A glutamate on a beta strand sits in the middle of this binding site, between a helix and a set of loops. It belongs to the target, a Bacteroidota cAMP-binding domain of the kind found in CRP and in regulatory subunits of cAMP-dependent protein kinases.

The target sequence is: MIEIIQKALNVYSPVSLQTAETLAGTAEVRVLNCEDFLEQEQQTIKSEFIVLEGIVRGYILNTEGEDVTVNFYVTGNAVTPAIMRGINNKSVYNVQVISDKASVLVFNNTRMEELMPYSADLQQFGNIVLMMDSMRRMEKEVLLLKENAKGKLDWFRKIYPGLENEIQHYYIASYLGITPTSLSRIRANS

The starting binder, a 120-residue nanobody, is: QLQLVESGGGLVQPGGSLRLSCEASGFSVSRYTMGWYRQAPGKQRELVAYILAFGITDYADSVKGRFTISRDNAKNTVYLQMNSLRPEDTAIYYCAKLLLLDEDPEADYWGKGTPVTVSS

Structure prediction before any mutation:
Amino acid sequence: MIEIIQKALNVYSPVSLQTAETLAGTAEVRVLNCEDFLEQEQQTIKSEFIVLEGIVRGYILNTEGEDVTVNFYVTGNAVTPAIMRGINNKSVYNVQVISDKASVLVFNNTRMEELMPYSADLQQFGNIVLMMDSMRRMEKEVLLLKENAKGKLDWFRKIYPGLENEIQHYYIASYLGITPTSLSRIRANS
Amino acid sequence: QLQLVESGGGLVQPGGSLRLSCEASGFSVSRYTMGWYRQAPGKQRELVAYILAFGITDYADSVKGRFTISRDNAKNTVYLQMNSLRPEDTAIYYCAKLLLLDEDPEADYWGKGTPVTVSS
């Protein structure tokens, strides 16, 4: 457990074994199946998540009841932090496993907040996670406004190498804001 | 469609070395725990070694210091370097995609296996 936590956090920023040991008392590994939820829209936010193995998406329902994929989180990724995924401490997103199975490191949010003032490396980890999540949001915002469907797919392939072959393509089409038909056409011409 | 293709097995003398390879398709070895199991005749299949997505490795006591698991993400391939081989290492060796749990991982998907025989 302790070594797993340290290695997972080190993807973003170096943390000591002592910090990882302290976090182990507030964490669990949760195993989920395809379509299982880590969190649902309007649920009170109680946890932070890091994907240890598998593929997770964030999605919302639009006004017509269709799901719209807003993010993917693959092995090594922290799910968008609570401070950026909630309004009034209620989740804006549905956070769902889309791989066959996933293992997710789950931290109690309240206990994380209690530890933060006493751990400089944990604070730095948190800052890096927020920065990288914000930068990805900005990249996607620009992508959606600027690029045609081919440019969107090219960007997706660069950011998520190999993912295209591991998940249902309608998730990718939804994420890129293009129709499944357009995606299929572009993939056939590549 | 997941596929695991093992190679590198064969006949080797005691004290010799072999390197097993497992090429994966349909998923990225970088995203999952990968491992090697073995099954000797008349025995239960046992976990020999595993490597987490983050590079943490662990080994069965019977192979510690002699076997090394590694991964090449660019080739989507997992290796088992087996040194100082003994007759009791004789088994069919299986590559596996594993599911990480709190303690020991569990196999999610198996390859077909590659036989290893250690004898004079």
């Amino acid at each position: 457990m302790i070594e797993i936590i340290q290695k997972a956090l080190n993807v973003y920023s170096p943390v000591s074994l002592q910090t990882a040991e302290t976090l182990a008392g507030t964490a669990e590994v949760r195993v989920l199946n395809c379509e299982d939820f880590l969190e649902q829209e309007q649920q009170t936010i109680k946890s932070e998540f890091i994907v240890l193995e598998g593929i997770v998406r964030g999605y919302i329902l639009n006004t017509e009841g269709e799901d719209v994929t807003v993010n993917f989180y693959v092995t090594g990724n922290a799910v968008t932090p609570a401070i950026m995924r909630g309004i009034n401490n209620k989740s804006v997103y549905n956070v769902q496993v889309i791989s066959d199975k996933a293992s997710v490191l789950v931290f109690n949010n309240t206990r994380m907040e209690e530890l933060m003032p006493y751990s400089a490396d944990l604070q730095q980890f948190g800052n890096i996670v927020l920065m990288m999540d914000s930068m990805r949001r900005m990249e996607k915002e620009v992508l959606l406004l600027k690029e045609n469907a081919k440019g969107k797919l090219d960007w997706f392939r660069k950011i998520y190498p190999g993912l295209e072959n591991e998940i249902q393509h309608y998730y990718i089409a939804s994420y890129l804001g293009i129709t499944p038909t357009s995606l299929s056409r572009i993939r056939a011409n590549s | 469609q997941l596929q695991l293709v093992e190679s590198g097995g064969g006949l080797v003398q005691p004290g010799g070395s072999l390197r097993l390879s497992c090429e994966a398709s349909g998923f990225s070895v970088s995203r999952y725990t990968m491992g090697w199991y073995r099954q000797a005749p008349g025995k239960q299949r046992e976990l020999v070694a595993y490597i987490l997505a983050f590079g943490i490795t662990d080994y069965a006591d019977s192979v510690k210091g002699r076997f090394t698991i590694s991964r090449d993400n660019a080739k989507n391939t997992v290796y088992l370097q087996m040194n100082s081989l003994r007759p009791e290492d004789t088994a069919i060796y299986y590559c596996a995609k594993l599911l990480l749990l709190d303690e020991d991982p569990e196999a999610d998907y198996w390859g077909k296996g590659t036989p290893v025989t250690v004898s004079s």

Every structure and binding outcome here comes from a prediction model, with nothing measured. Numbering runs sequentially along each chain and follows no antibody scheme.

At the start, the binder's CDR1 loop meets that glutamate, Glu53, along with target Thr75 and Glu166. CDR2 lies against the helix bearing target Ile4 and Lys7, and CDR3 reaches across the strands. Each candidate is made from, and compared with, the working design, meaning the best so far.

What happens with F54I and D108E? In CDR2, Phe54 rests against target Lys7, Ala8, Val11, Leu52 and Gly76, while Asp108 in CDR3 lies near the like charge of target Asp100.

The modelled interface improves, and this becomes the working design. Ile54 contacts target Ile4, Lys7 and Leu52, binder Ala53 settles against target Glu53 and Thr75, and binder Arg31 gains a backbone hydrogen bond with target Gly54. Glu108 still faces a like charge, so a closer fit around the smaller isoleucine is plausible, though neither edit is tested alone.

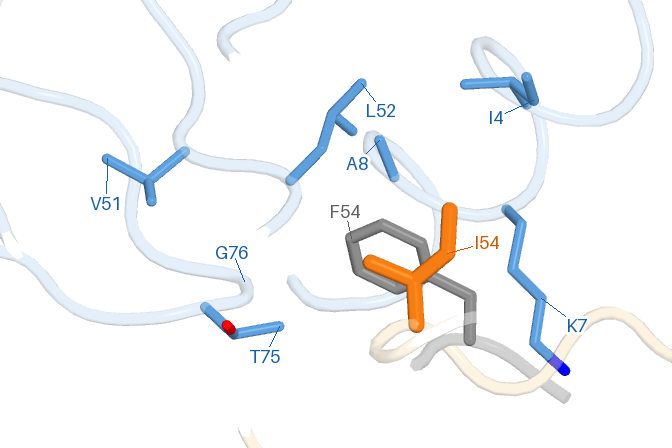
F54I beside target Ile4, Lys7 and Leu52, with the old side chain gray, the new one orange and target residues blue. Each close-up shows one of several predicted models, with close polar atoms joined by dashes; the discussion ignores those that don't recur across predictions.

How does L98D fare, in CDR3, where the leucine only grazes target Glu53?

Predicted affinity falls sharply. Asp98 makes just as little contact, while binder Leu99 loses its packing against target Val31, and Leu100 against target Leu52 and Glu53. An acid so near Glu53 may be repelled and disturb the loop.

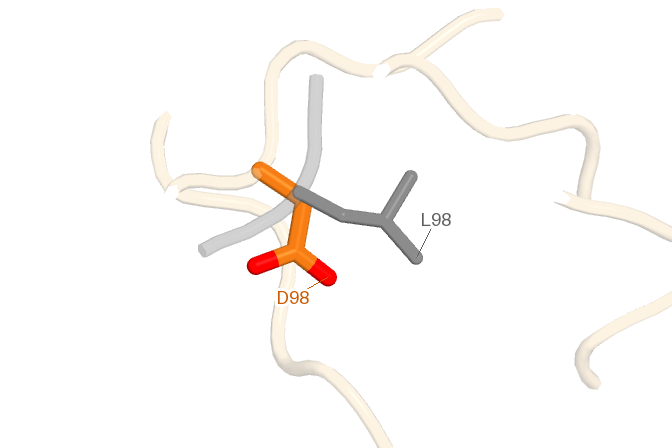
L98D, with no target residue near enough to be drawn.

What about F27W and R31Y in CDR1? Phe27 scarcely reaches target Glu166. Arg31 forms a salt bridge with that glutamate, lies against target Ile55, and hydrogen-bonds with target Gly54, Thr75 and Pro161.

This candidate is a poorer predicted binder. Trp27 remains marginal, and Tyr31 keeps the hydrogen bonds and touches target Val74 and Glu166. A neutral ring cannot supply the salt bridge, which may explain the pair's result.

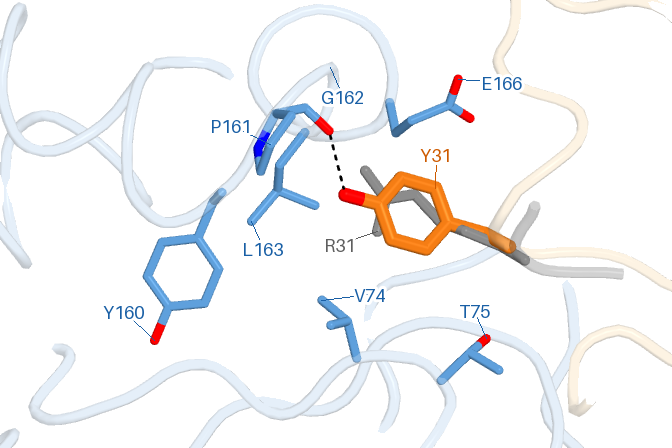
R31Y among target Val74, Thr75, Pro161 and Glu166.

What comes of S28T with E103S? Ser28 in CDR1 hydrogen-bonds to target Glu166, and Glu103 in CDR3 has no lasting target contact.

The pair is computed to be unfavorable. Thr28 keeps the bond and Ser103 stays free, while binder Leu100 loses its packing against target Glu53. These contacts offer no clear explanation.

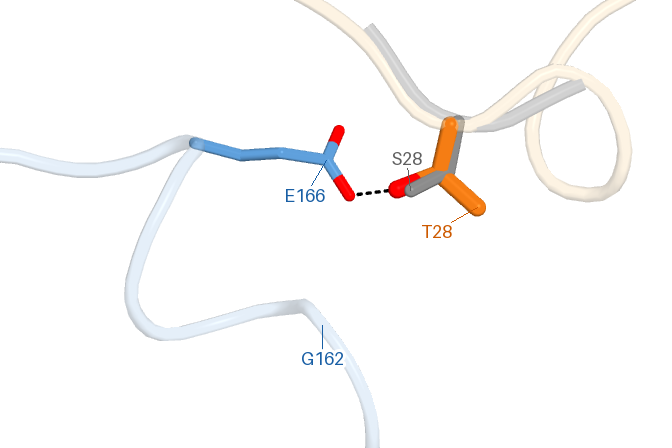
S28T near target Gly162 and Glu166.

How does the binder respond to Y32K and A53Q? Tyr32 in CDR1 covers target Gly54, and Ala53 in CDR2 sits against target Glu53 and Thr75.

The modelled interface deteriorates severely, and the binder can no longer be placed with confidence. Glutamine may be too large for the alanine's space, or lysine may be a poor substitute for the ring.

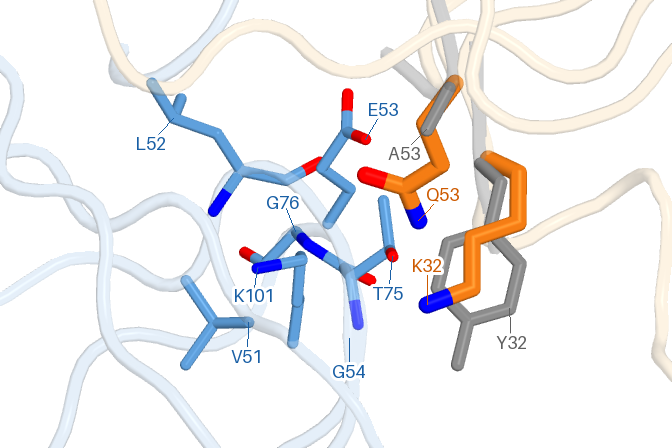
Y32K and A53Q laid onto the earlier design's pose, near target Glu53, Gly54 and Thr75.

What do L99Y and L100V do in CDR3? Leu99 contacts target Val31 and Lys101. Leu100 lies against target Leu52, Glu53 and Ser103, its backbone hydrogen-bonding to Glu53 and Ser103.

Predicted affinity falls. Tyr99 keeps only the contact with Lys101, and Val100 merely brushes Val31 and Ser103. The leucines probably suit this surface better than a broad ring and a shorter, beta-branched side chain.

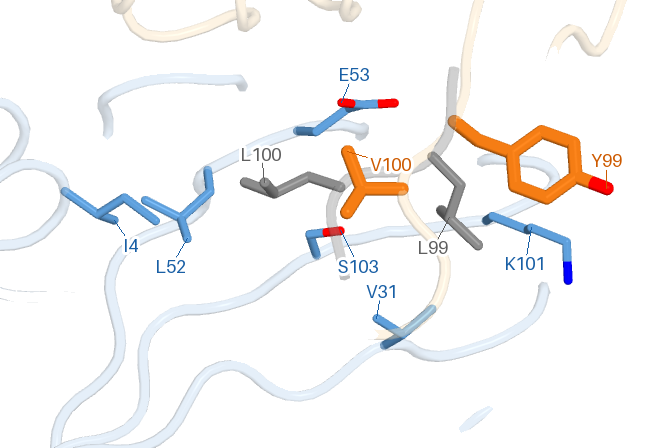
L99Y and L100V with target Val31, Glu53, Lys101 and Ser103.

What if T33K puts a positive charge in CDR1, where Thr33 hydrogen-bonds to target Glu53?

The result is a far poorer predicted binder. Lys33 bonds to Glu53 only through its backbone and forms no salt bridge, and binder Leu100 loses its bond to target Ser103. A short, well-placed hydroxyl seems to matter more here than an opposite charge.

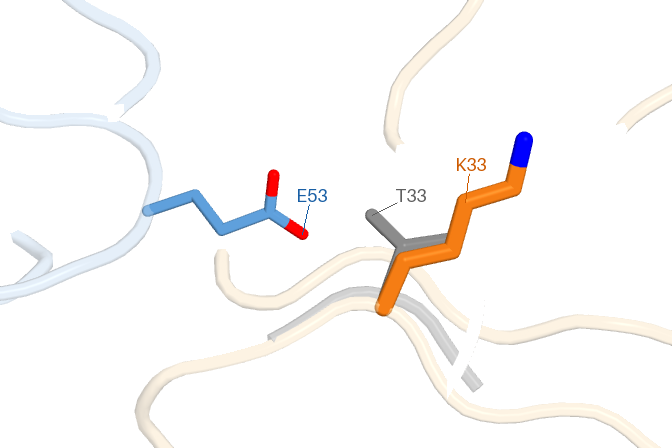
T33K beside target Glu53.

Can the CDR1 arginine be moved, through S28R and R31Q? Ser28 and Arg31 both engage target Glu166, by a hydrogen bond and a salt bridge respectively.

The move is computed to be unfavorable. Arg28 touches target Gly162 and makes a backbone bond to Glu166, while Gln31 hydrogen-bonds to target Thr75. Binder Tyr32 also gains a bond to Glu166, but these additions apparently do not make up for the lost salt bridge and packing.

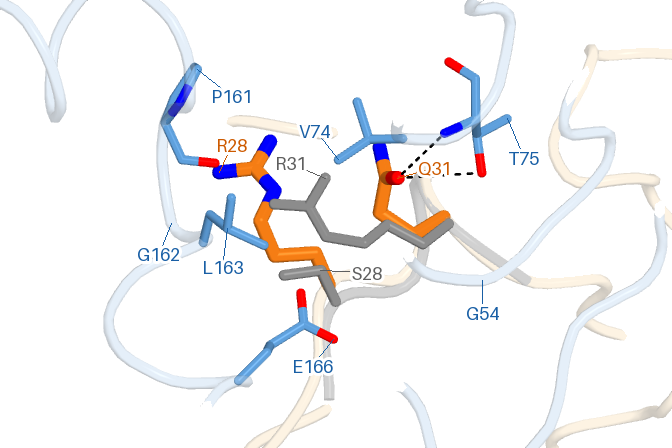
S28R and R31Q near target Thr75, Gly162 and Glu166.

Where do S30Y and T33H lead? In CDR1, Ser30 hardly meets target Thr75, and Thr33 has its hydrogen bond to target Glu53.

Predicted affinity falls steeply. Tyr30 adds no real contact, and His33 leans on Glu53 with only a backbone hydrogen bond. As with lysine, the missing threonine hydroxyl is a likely cause, though the tyrosine may contribute.

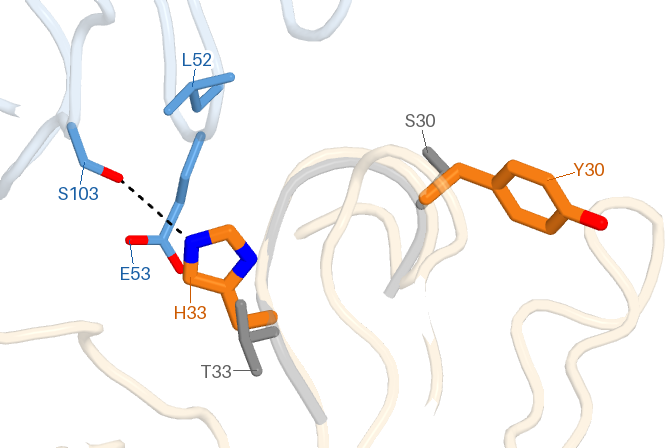
S30Y and T33H with target Leu52, Glu53 and Ser103.

What is the effect of L52F, at a CDR2 leucine that contacts target Ile4?

The modelled interface deteriorates greatly. Phe52 still meets Ile4, but binder Ala53 comes away from target Glu53, and binder Ile54 from target Leu52. The larger ring appears to unseat its neighbors.

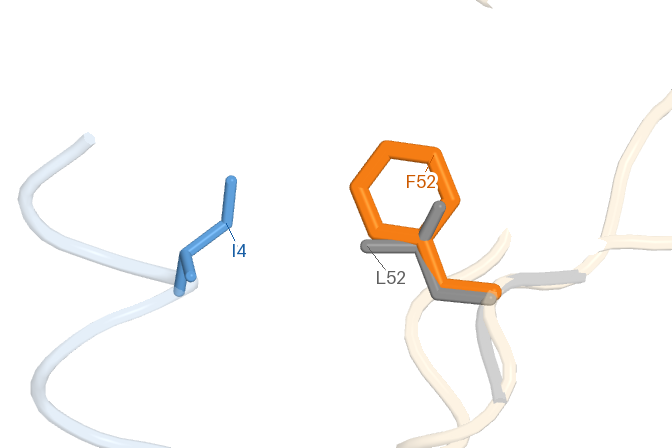
L52F beside target Ile4.

How do S30G and A53V work together? Binder Ser30 skims target Thr75, while binder Ala53 fits against target Glu53 and Thr75.

They are computed to be strongly unfavorable, leaving no reliable binding arrangement. Both candidates that enlarge Ala53 end this way, which suggests a tight space, but each carries another edit, and here glycine could loosen CDR1.

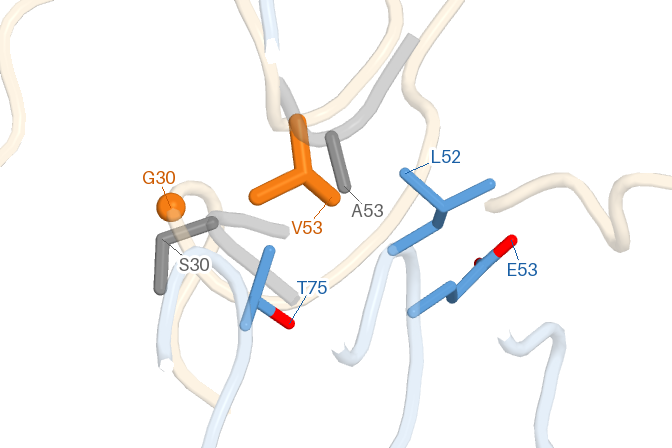
S30G and A53V near target Leu52, Glu53 and Thr75.

What follows from T33P and D102Q? Binder Thr33 hydrogen-bonds to target Glu53, and Asp102 in CDR3 has only glancing contact with target Met1 and Val29.

This is a much poorer predicted binder, with no trustworthy placement on the target. Proline has neither a hydroxyl nor a backbone NH to offer Glu53, making it the likelier cause.

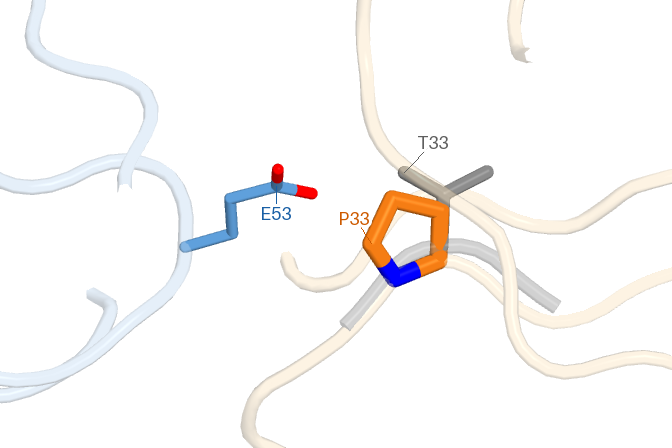
T33P beside target Glu53.

And if D102Q is paired with D104G? In CDR3, Asp102 just grazes target Met1 and Val29, and Asp104 has no persistent partner on the target.

Predicted affinity rises, and both edits join the working design. Gln102 lies against Val29 and hydrogen-bonds to its backbone, although binder Ser28 loses its side-chain bond to target Glu166. An amide can donate a hydrogen bond where aspartate cannot, and glycine may help by removing charge or easing the turn. The result also points to proline as the previous candidate's problem.

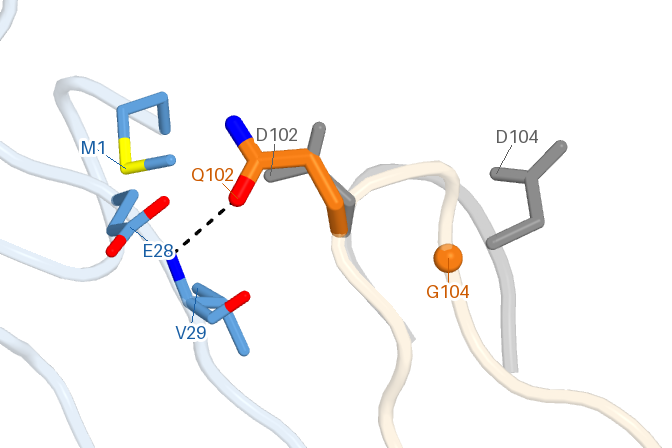
D102Q and D104G with target Met1, Glu28 and Val29.

What do L52I and I54F make of CDR2? Binder Leu52 touches target Ile4, and binder Ile54 touches target Ile4, Lys7 and Leu52.

The modelled interface deteriorates. Ile52 hardly reaches Ile4, and Phe54 recovers its starting contacts, while binder Arg31 loses its bond with target Gly54 and binder Ala53 leaves target Thr75. Those contacts arrived along with Ile54, hinting that the ring props the loops away, though Ile52 may share the blame.

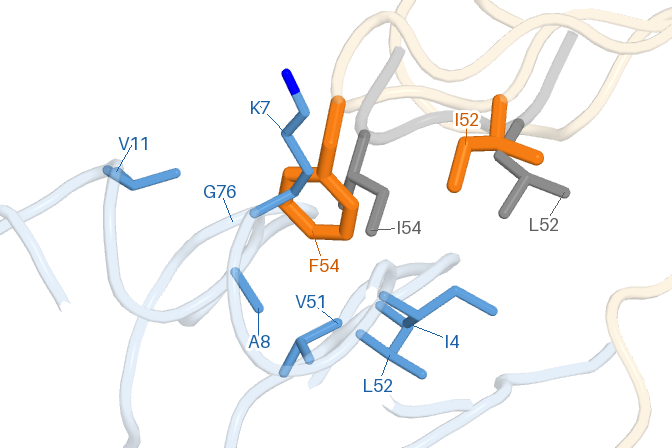
L52I and I54F with target Ile4, Lys7, Val11 and Leu52.

How does L101Y turn out, where the CDR3 leucine rests on target Val31?

It gives a better predicted binder and is carried into the working design. Tyr101 keeps the Val31 contact, and binder Glu108 gains a salt bridge with target Lys101, although binder Leu100 slips off target Leu52. The benefit may be indirect, with the ring adjusting how CDR3 sits.

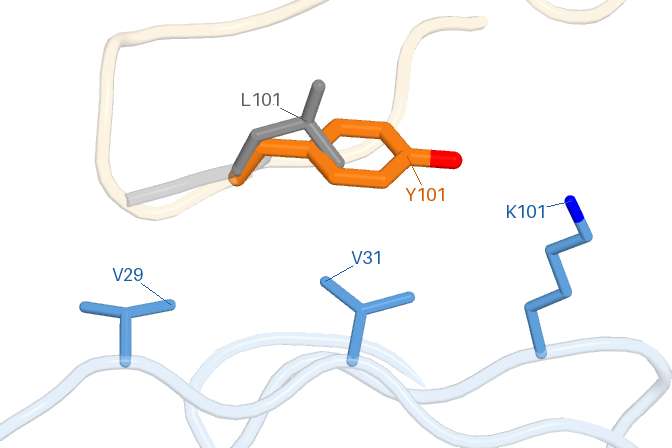
L101Y near target Val29, Val31 and Lys101.

What changes with S28Y and R31A? Binder Ser28 now makes a backbone bond to target Glu166, while Arg31 holds its salt bridge there and its bonds with target Gly54, Thr75 and Pro161.

Predicted affinity falls a long way. Tyr28 hydrogen-bonds to target Asn165 and lies against Glu166, but Ala31 is left almost out of contact, and binder Tyr32 leaves Gly54. Losing the arginine's network probably outweighs anything the tyrosine adds.

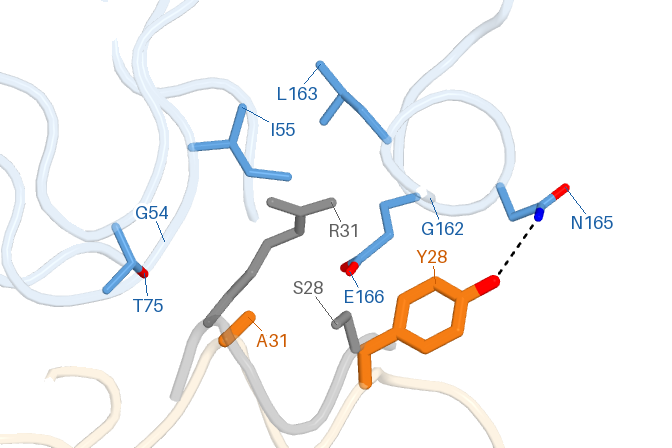
S28Y and R31A among target Gly54, Thr75, Asn165 and Glu166.

What does T33R do, when binder Thr33 bonds to target Glu53 through both side chain and backbone?

The edit is computed to be highly unfavorable. Arg33 scarcely contacts Glu53, binder Leu100 loses its backbone bond to that residue, and binder Leu99 parts from target Val31 and Lys101. The long side chain probably cannot fit without displacing CDR3.

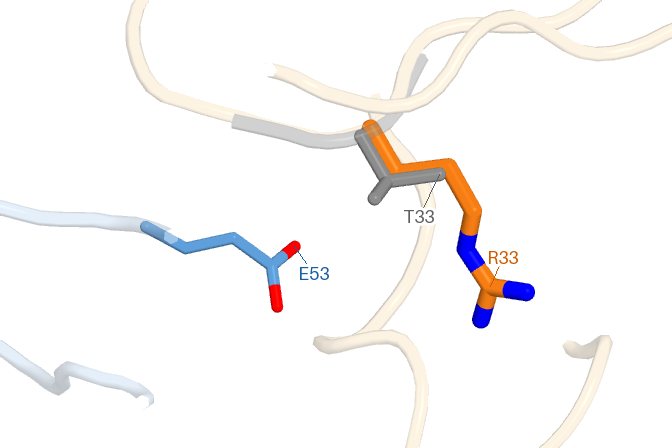
T33R beside target Glu53.

Which design ranks highest overall? It carries F54I, L101Y, D102Q, D104G and D108E, and is a far better predicted binder than the start, with a confidently modelled interface.

Its sequence is: QLQLVESGGGLVQPGGSLRLSCEASGFSVSRYTMGWYRQAPGKQRELVAYILAIGITDYADSVKGRFTISRDNAKNTVYLQMNSLRPEDTAIYYCAKLLLYQEGPEAEYWGKGTPVTVSS

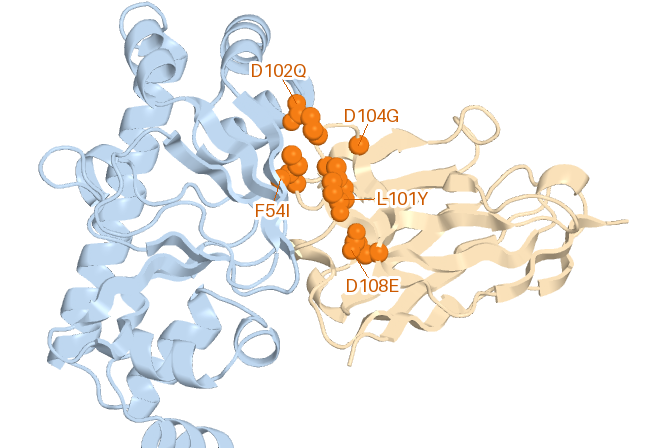
The whole final complex, with the target pale blue, the binder pale orange and side chains that differ from the start as orange spheres.

What, then, does this target want from a binder? In CDR1, the predictions favor threonine at 33, hydrogen-bonded to target Glu53, and arginine at 31, linking target Glu166 with the nearby loops. In CDR2 they favor a small Ala53 and aliphatic Leu52 and Ile54, which join the unvaried Ile56 against the target's Ile4 and Lys7 helix. In CDR3 they favor leucines at 99 and 100 on the strands, tyrosine at 101 over target Val31, and glutamine at 102 bonded to target Val29. That glutamine, Gly104 and the salt-bridging Glu108 are supported only as parts of paired edits.

The predictions disfavor long positive side chains at binder position 33, despite the neighboring glutamate, as well as an acid at 98 and a ring at 52. Paired edits also caution against enlarging Ala53 or giving up Arg31. The modelled gains come with those central residues left in place and the packing and hydrogen bonds adjusted around them.